# Shaping a nanobody against a Bacillus helix-turn-helix protein

The target is a sigma factor-like helix-turn-helix DNA-binding protein from the Bacillus subtilis group: MEVLIDIHKAIELAGLTDRQRQAIELVYFGELTQAEAGKRMSITQQGVVAHLNAAADSLAEIYYYWASHGEGYAIRGTN

The starting binder is a nanobody, numbered sequentially along its chain: QVQLQESGGGLVQPGGSLRLSCAASGSISILNLMGWYRQVPGKERELVATITNSDSTRFADSARGRFTISRGNAKNTVYLQMNNLKPEDTAVYYCWSADLLRPGSQTWGQGTQVTVSS

Modelled complex:
């Protein structure tokens, strides 16, 4: 049973803010430290952590729907 | 690489309580989701509860109101507190973890048996 089916679709559906997307891009995909990402974003390291935590909460909602409804839950949209 | 070890299962009478523990070893990212699944023999594993790194929680309908999920002080241990247990809660309970943005990262514990019976 795969509980994480489509990562790019999950990011799209989670409704992330621009700041949350930026934090993910810098830290997760760009492999910067949280401190380095904060510098790039002109916020503190703690501010980056807050954005990543909020993003994780939003992504977990999508995972929960997929896991609870199987792969048939229809919250996938076009852009 | 995350490794999970469950404990706390056992035999309990209806209406009773149990607390399951899951100790995680290895590196856990801020985008990690942990939780519990359960499985009755012959059926697929079903989600029971999840918890994010920031302690945001979600529960399956069958668990809502009776179970709680929390983290220990070190954040590498997750607890499932199960109250008012019913015979239909009898299952093998698995701790589970995955990185929300890495599809191949999910890890399962070995499972712990919970039996609710007179």
């Amino acid at each position: 049973m795969e509980v994480l089916i489509d990562i790019h679709k999950a990011i799209e559906l989670a409704g992330l803010t621009d700041r949350q997307r930026q934090a993910i891009e810098l830290v997760y995909f760009g492999e910067l430290t949280q401190a380095e990402a904060g510098k790039r974003m002109s916020i503190t390291q703690q501010g980056v952590v807050a954005h990543l935590n909020a993003a994780a909460d939003s992504l977990a909602e999508i995972y929960y729907y997929w896991a609870s409804h199987g792969e048939g839950y229809a919250i996938r949209g076009t852009n | 690489q995350v490794q999970l070890q469950e404990s706390g299962g056992g035999l309990v009478q209806p209406g009773g309580s149990l607390r399951l523990s899951c100790a995680a070893s290895g590196s856990i990212s801020i985008l990690n989701l942990m939780g519990w699944y359960r499985q009755v023999p012959g059926k697929e594993r079903e989600l029971v509860a999840t918890i994010t790194n920031s302690d945001s929680t979600r529960f399956a309908d069958s668990a809502r109101g009776r179970f709680t999920i929390s983290r220990g002080n070190a954040k590498n241990t997750v607890y499932l507190q199960m109250n008012n247990l019913k015979p239909e809660d009898t299952a093998v309970y698995y701790c589970w973890s995955a990185d929300l943005l890495r599809p191949g990262s999910q890890t399962w514990g070995q499972g712990t048996q919970v039996t609710v019976s007179s």

The site is largely helical. The binder's CDR1 and CDR3 loops cover a mostly nonpolar patch that includes target I24, Y28, L52, A56, L59, A60 and Y63. CDR2 meets target N53, D57, E61 and Y64.

All structures and binding effects here are computed rather than measured, and they may be mistaken. Each round alters binder residues in the template, meaning the best design so far.

## Round 1: S54->K

Upon S54->K in CDR2, the complex is predicted to form about as readily. Lysine still rests against target N53 but gives up serine's hydrogen bond to target D57. Binder T52 also loses its bond to D57, while S56 and R58 gain bonds there, which may compensate. The template stays.

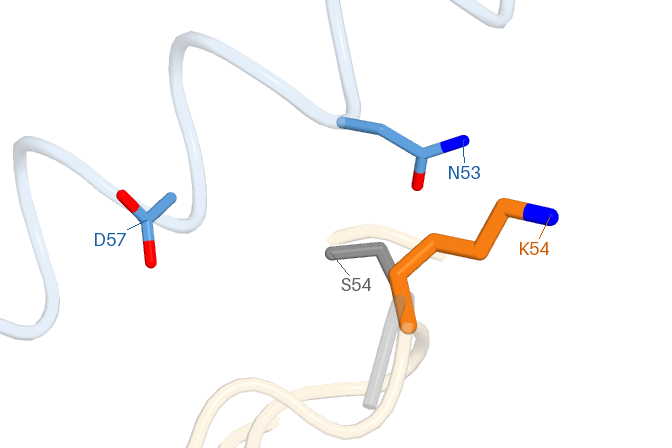
S54->K near target N53 and D57, with the old side chain gray, the new one orange and target residues blue. Dashes in these pictures mark polar contacts in a single prediction; the text follows the consensus of the predictions, so the two can differ.

## Round 2: S56->R

Should S56->R be made in CDR2, predicted recognition will improve. Serine only grazes target D57, whereas arginine lies against it and forms salt bridges with both D57 and E61. The pose shifts too, but a long, positive side chain plausibly suits this acidic pair. This design becomes the template.

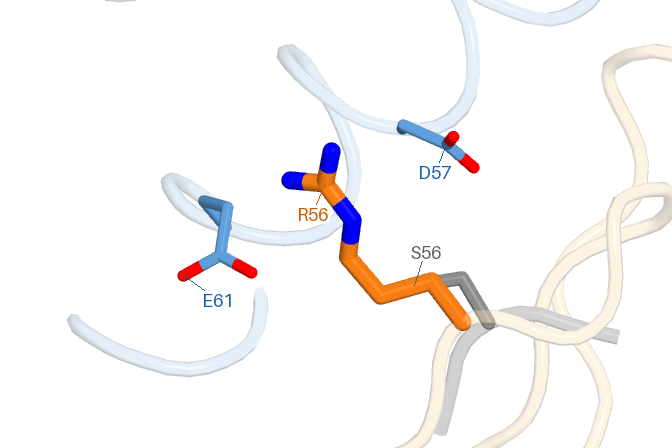
S56->R beside target D57 and E61.

## Round 3: S54->L

In the model, S54->L appears to compromise binding. Leucine touches target N53 and D57 but cannot hydrogen-bond to the aspartate, and binder N53 loses its bond to target N53. Unlike in round 1, no new bonds make up the difference. The change is dropped.

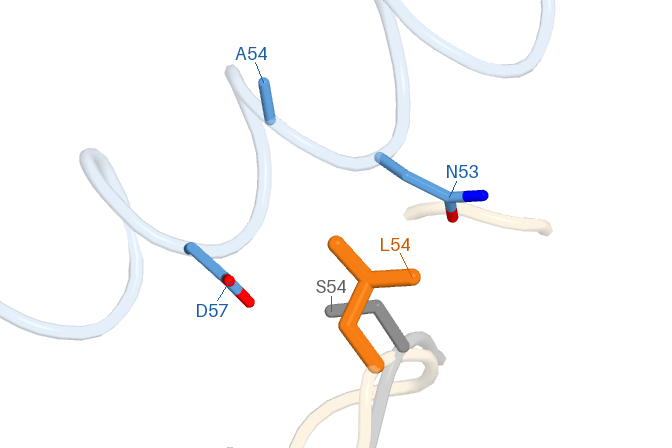
S54->L with target N53, A54 and D57.

## Round 4: S54->T, R56->H and L100->I

Upon S54->T, R56->H and L100->I together, the modelled complex forms less readily. Threonine preserves the bond to target D57. Histidine replaces two salt bridges with a hydrogen bond to target E61, and isoleucine in CDR3 loses contact with target Y63. Either loss could matter, but their effects cannot be separated. The template stands.

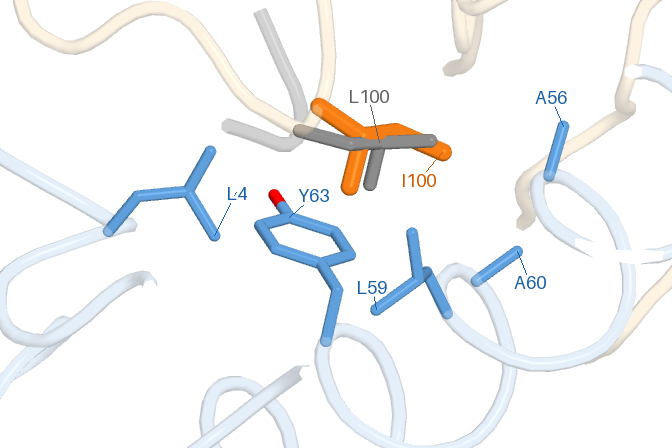
L100->I among target L4, A56, L59, A60 and Y63.

## Round 5: L31->I, L100->D and G104->T

Should L31->I, L100->D and G104->T be combined, predicted recognition will deteriorate sharply. No reliable pose emerges, so the new contacts are unknown. In the template, both leucines lie on the nonpolar patch and G104 has no stable contact. Burying aspartate there would probably be costly, though no single change can be blamed. None is kept.

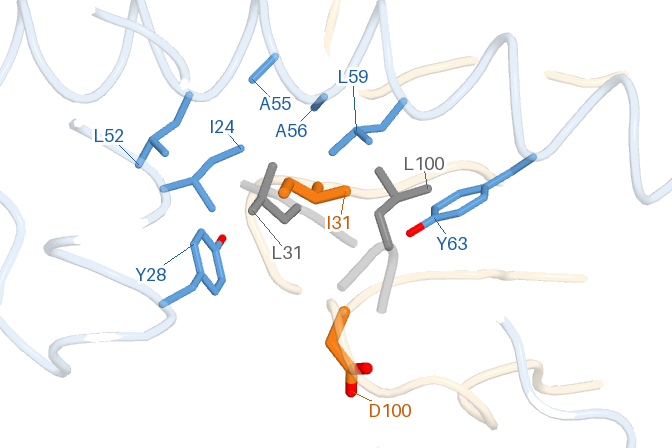
L31->I and L100->D with target I24, Y28, L52, A55, A56, L59 and Y63.

## Round 6: L33->V

By the calculation, L33->V in CDR1 appears to compromise binding severely. Leucine sits against target A60, which the shorter valine hardly reaches. Alanine offers only a methyl group, so the binder probably has to supply the length to close the gap. L33 stays.

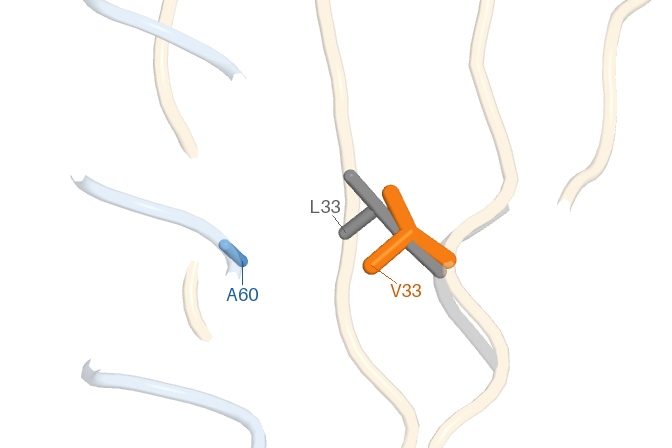
L33->V opposite target A60.

## Round 7: N53->I

Upon N53->I in CDR2, the complex is expected to form less readily. The binder's asparagine hydrogen-bonds to target N53, while isoleucine has no polar group and merely brushes it. The pose shifts, and new CDR3 contacts with target Y28 and F29 apparently fail to compensate. The template is unchanged.

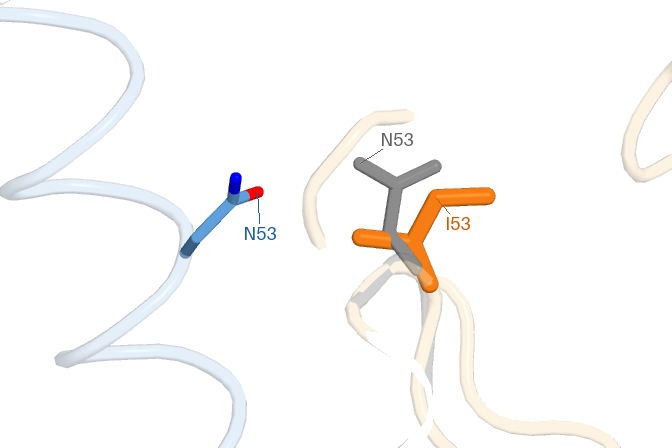
Binder N53->I facing target N53.

## Round 8: L31->W

Should L31->W be made in CDR1, predicted recognition will remain much the same. Leucine touches target Y28 and A56; tryptophan leaves Y28 and spreads over I24, L52, A55, A56 and L59. Meanwhile, binder I30 loses target V49 and binder L101 loses target I24, so the bulky ring may take away as much as it adds. The change is not adopted.

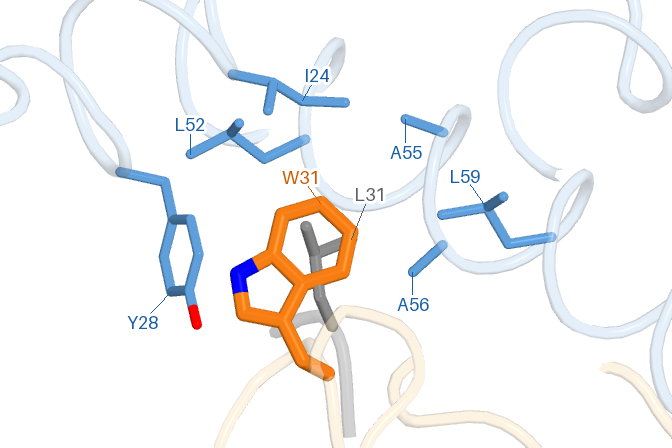
L31->W among target I24, Y28, L52, A55, A56 and L59.

## Round 9: T52->Y

In the prediction, T52->Y in CDR2 appears to be neutral. Tyrosine trades threonine's hydrogen bond to target D57 for bonds to E61 and the backbone of A60, and lies against all three. Binder I30 and N53 lose their contacts with target N53, perhaps cancelling the gain. The template keeps T52.

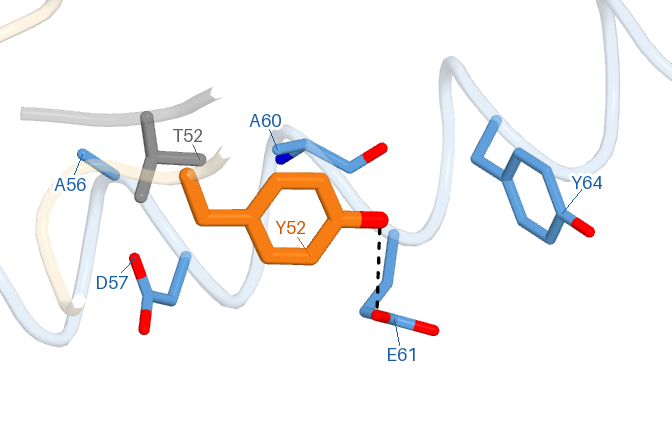
T52->Y with target A56, D57, A60, E61 and Y64.

## Round 10: L100->H

Upon L100->H, the computed complex forms less readily. Histidine retains target L59, A60 and Y63, including the backbone hydrogen bond with Y63, but loses A56. A flat, polar ring probably fits this greasy surface less well than leucine does. L100 remains.

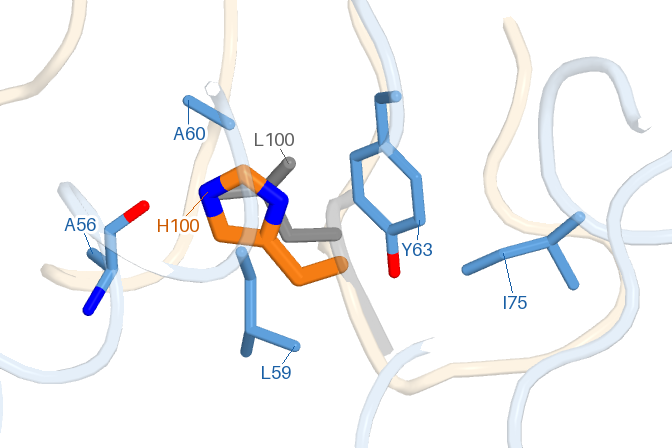
L100->H with target A56, L59, A60, Y63 and I75.

## Round 11: L31->R

Should L31->R be made, recognition is expected to deteriorate. Arginine finds no lasting contact where leucine meets target Y28 and A56. The pose moves, and binder I30 loses target V49 and L52. This nonpolar patch, which tolerates tryptophan, seems unsuited to a charge. The change is set aside.

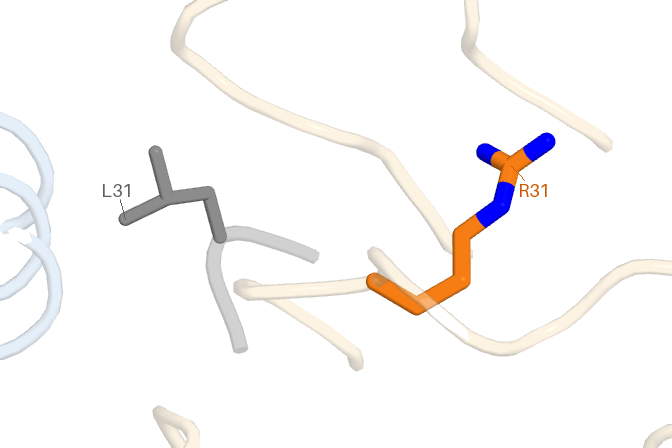
L31->R, with the old binder laid onto the new pose and no target residue close enough to draw.

## Round 12: S105->E

According to the model, S105->E in CDR3 appears to boost binding. Neither side chain holds a steady contact with the target. Binder L33 and W96 gain contact with target Y63 as L100 loses it, but the contacts do not clearly explain the improvement. E105 enters the template.

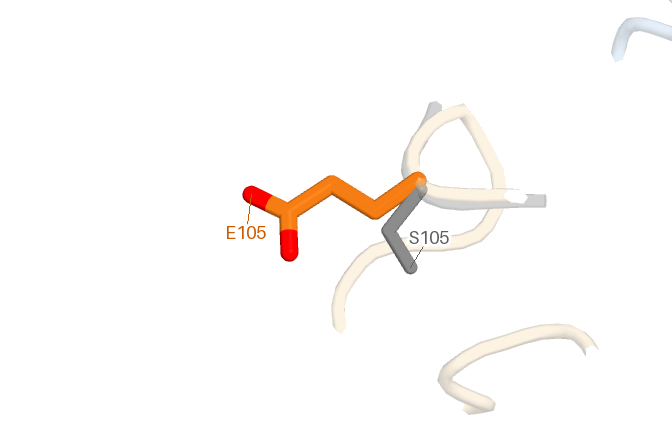
S105->E, with no target residue close enough to draw.

## Round 13: S54->I

Upon S54->I, the complex is predicted to form far less readily, and no dependable pose is found. Like leucine, isoleucine cannot replace serine's hydrogen bond to target D57. Its branch near the backbone may also crowd the loop, though that is conjecture. S54 stays.

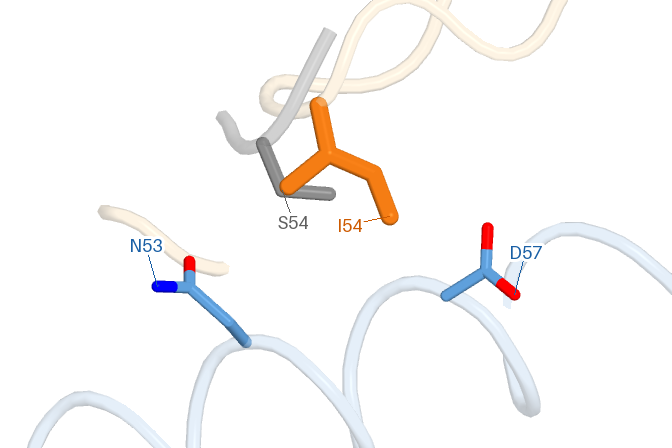
S54->I with target N53 and D57.

## Round 14: I30->V, N53->D and F59->Y

Should I30->V, N53->D and F59->Y be made together, predicted recognition will deteriorate greatly. Valine in CDR1 no longer reaches target V49. Aspartate loses the hydrogen bond to target N53 and brings negative charge toward an already acidic helix. Tyrosine retains the backbone bond to target Y64. The first two are likelier causes, but neither is tested alone. All three are discarded.

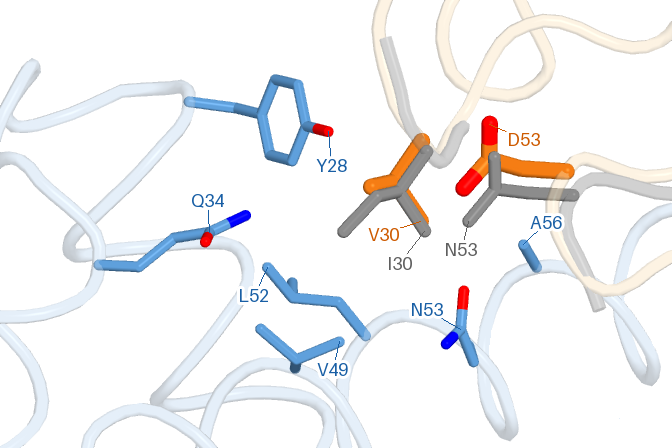
I30->V and N53->D with target Y28, Q34, V49, L52, N53 and A56.

## Round 15: L31->F, D55->G and A98->V

In the calculation, L31->F, D55->G and A98->V together appear to boost binding. Phenylalanine keeps target Y28 and A56 and adds I24, L52, A55 and L59, covering what tryptophan does without giving up Y28. Valine in CDR3 gains a contact with target Y63. Position 55 has no steady contact either way, although glycine removes a negative charge from CDR2. The credit belongs to the set, and all three join the template.

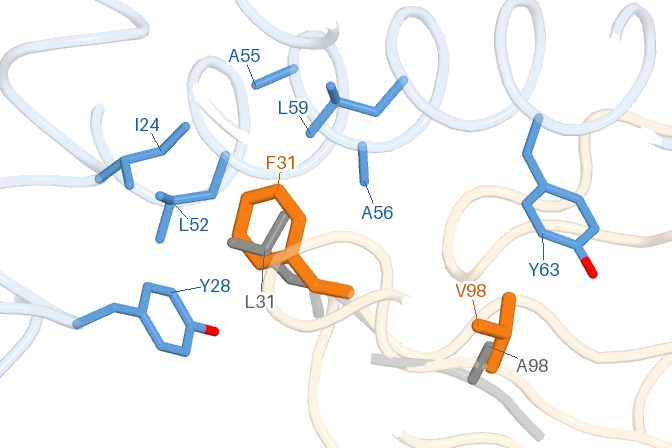
L31->F and A98->V with target I24, Y28, L52, A55, A56, L59 and Y63.

## Round 16: R58->H

Upon R58->H in CDR2, the modelled complex forms about as readily. Histidine touches target E61 and Y64 but lacks arginine's salt bridge to E61. That bridge may be dispensable, or a new hydrogen bond from binder framework Y37 to target Y63 may offset it. The template keeps R58.

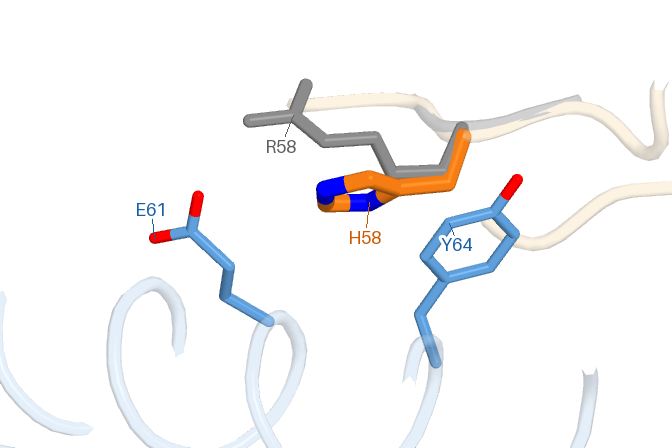
R58->H beside target E61 and Y64.

## What this target wants from a binder

The best design carries L31->F, D55->G, S56->R, A98->V and S105->E. It is predicted to bind far better than the starting nanobody, with a confidently modelled interface.

Its sequence is: QVQLQESGGGLVQPGGSLRLSCAASGSISIFNLMGWYRQVPGKERELVATITNSGRTRFADSARGRFTISRGNAKNTVYLQMNNLKPEDTAVYYCWSVDLLRPGEQTWGQGTQVTVSS

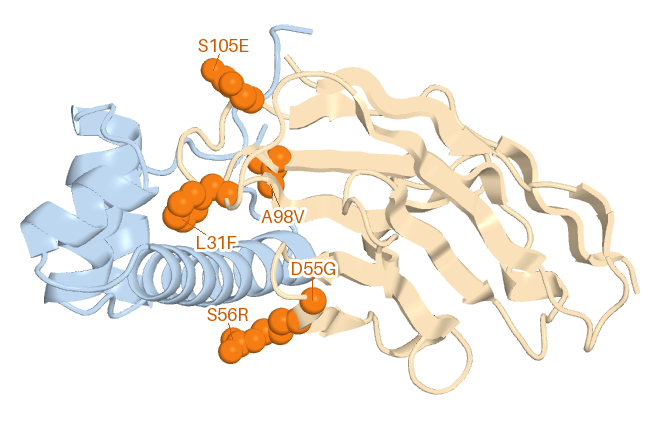
The final complex, with the target pale blue, the binder pale orange and side chains that differ from the start as orange spheres.

On the nonpolar patch, the predictions favor hydrophobic side chains with enough reach. Binder L33 meets target A60, L100 spans A56, L59, A60 and Y63, and I30 and L101 cover neighboring surface. Position 31 accepts leucine or an aromatic ring. F31 and V98 belong to the best combination, although neither is tested alone.

Along the polar stretch, the predictions favor arginine at binder 56, facing target D57 and E61, and small hydrogen-bonding residues at 53 and 54. Positions 52 and 58 are more forgiving, tolerating tyrosine and histidine respectively. E105 is favored for reasons the contacts leave open.

The changes to avoid, by these predictions, are shortening L33, putting arginine at 31 or histidine at 100, and replacing binder N53 or S54 with a branched hydrophobic residue.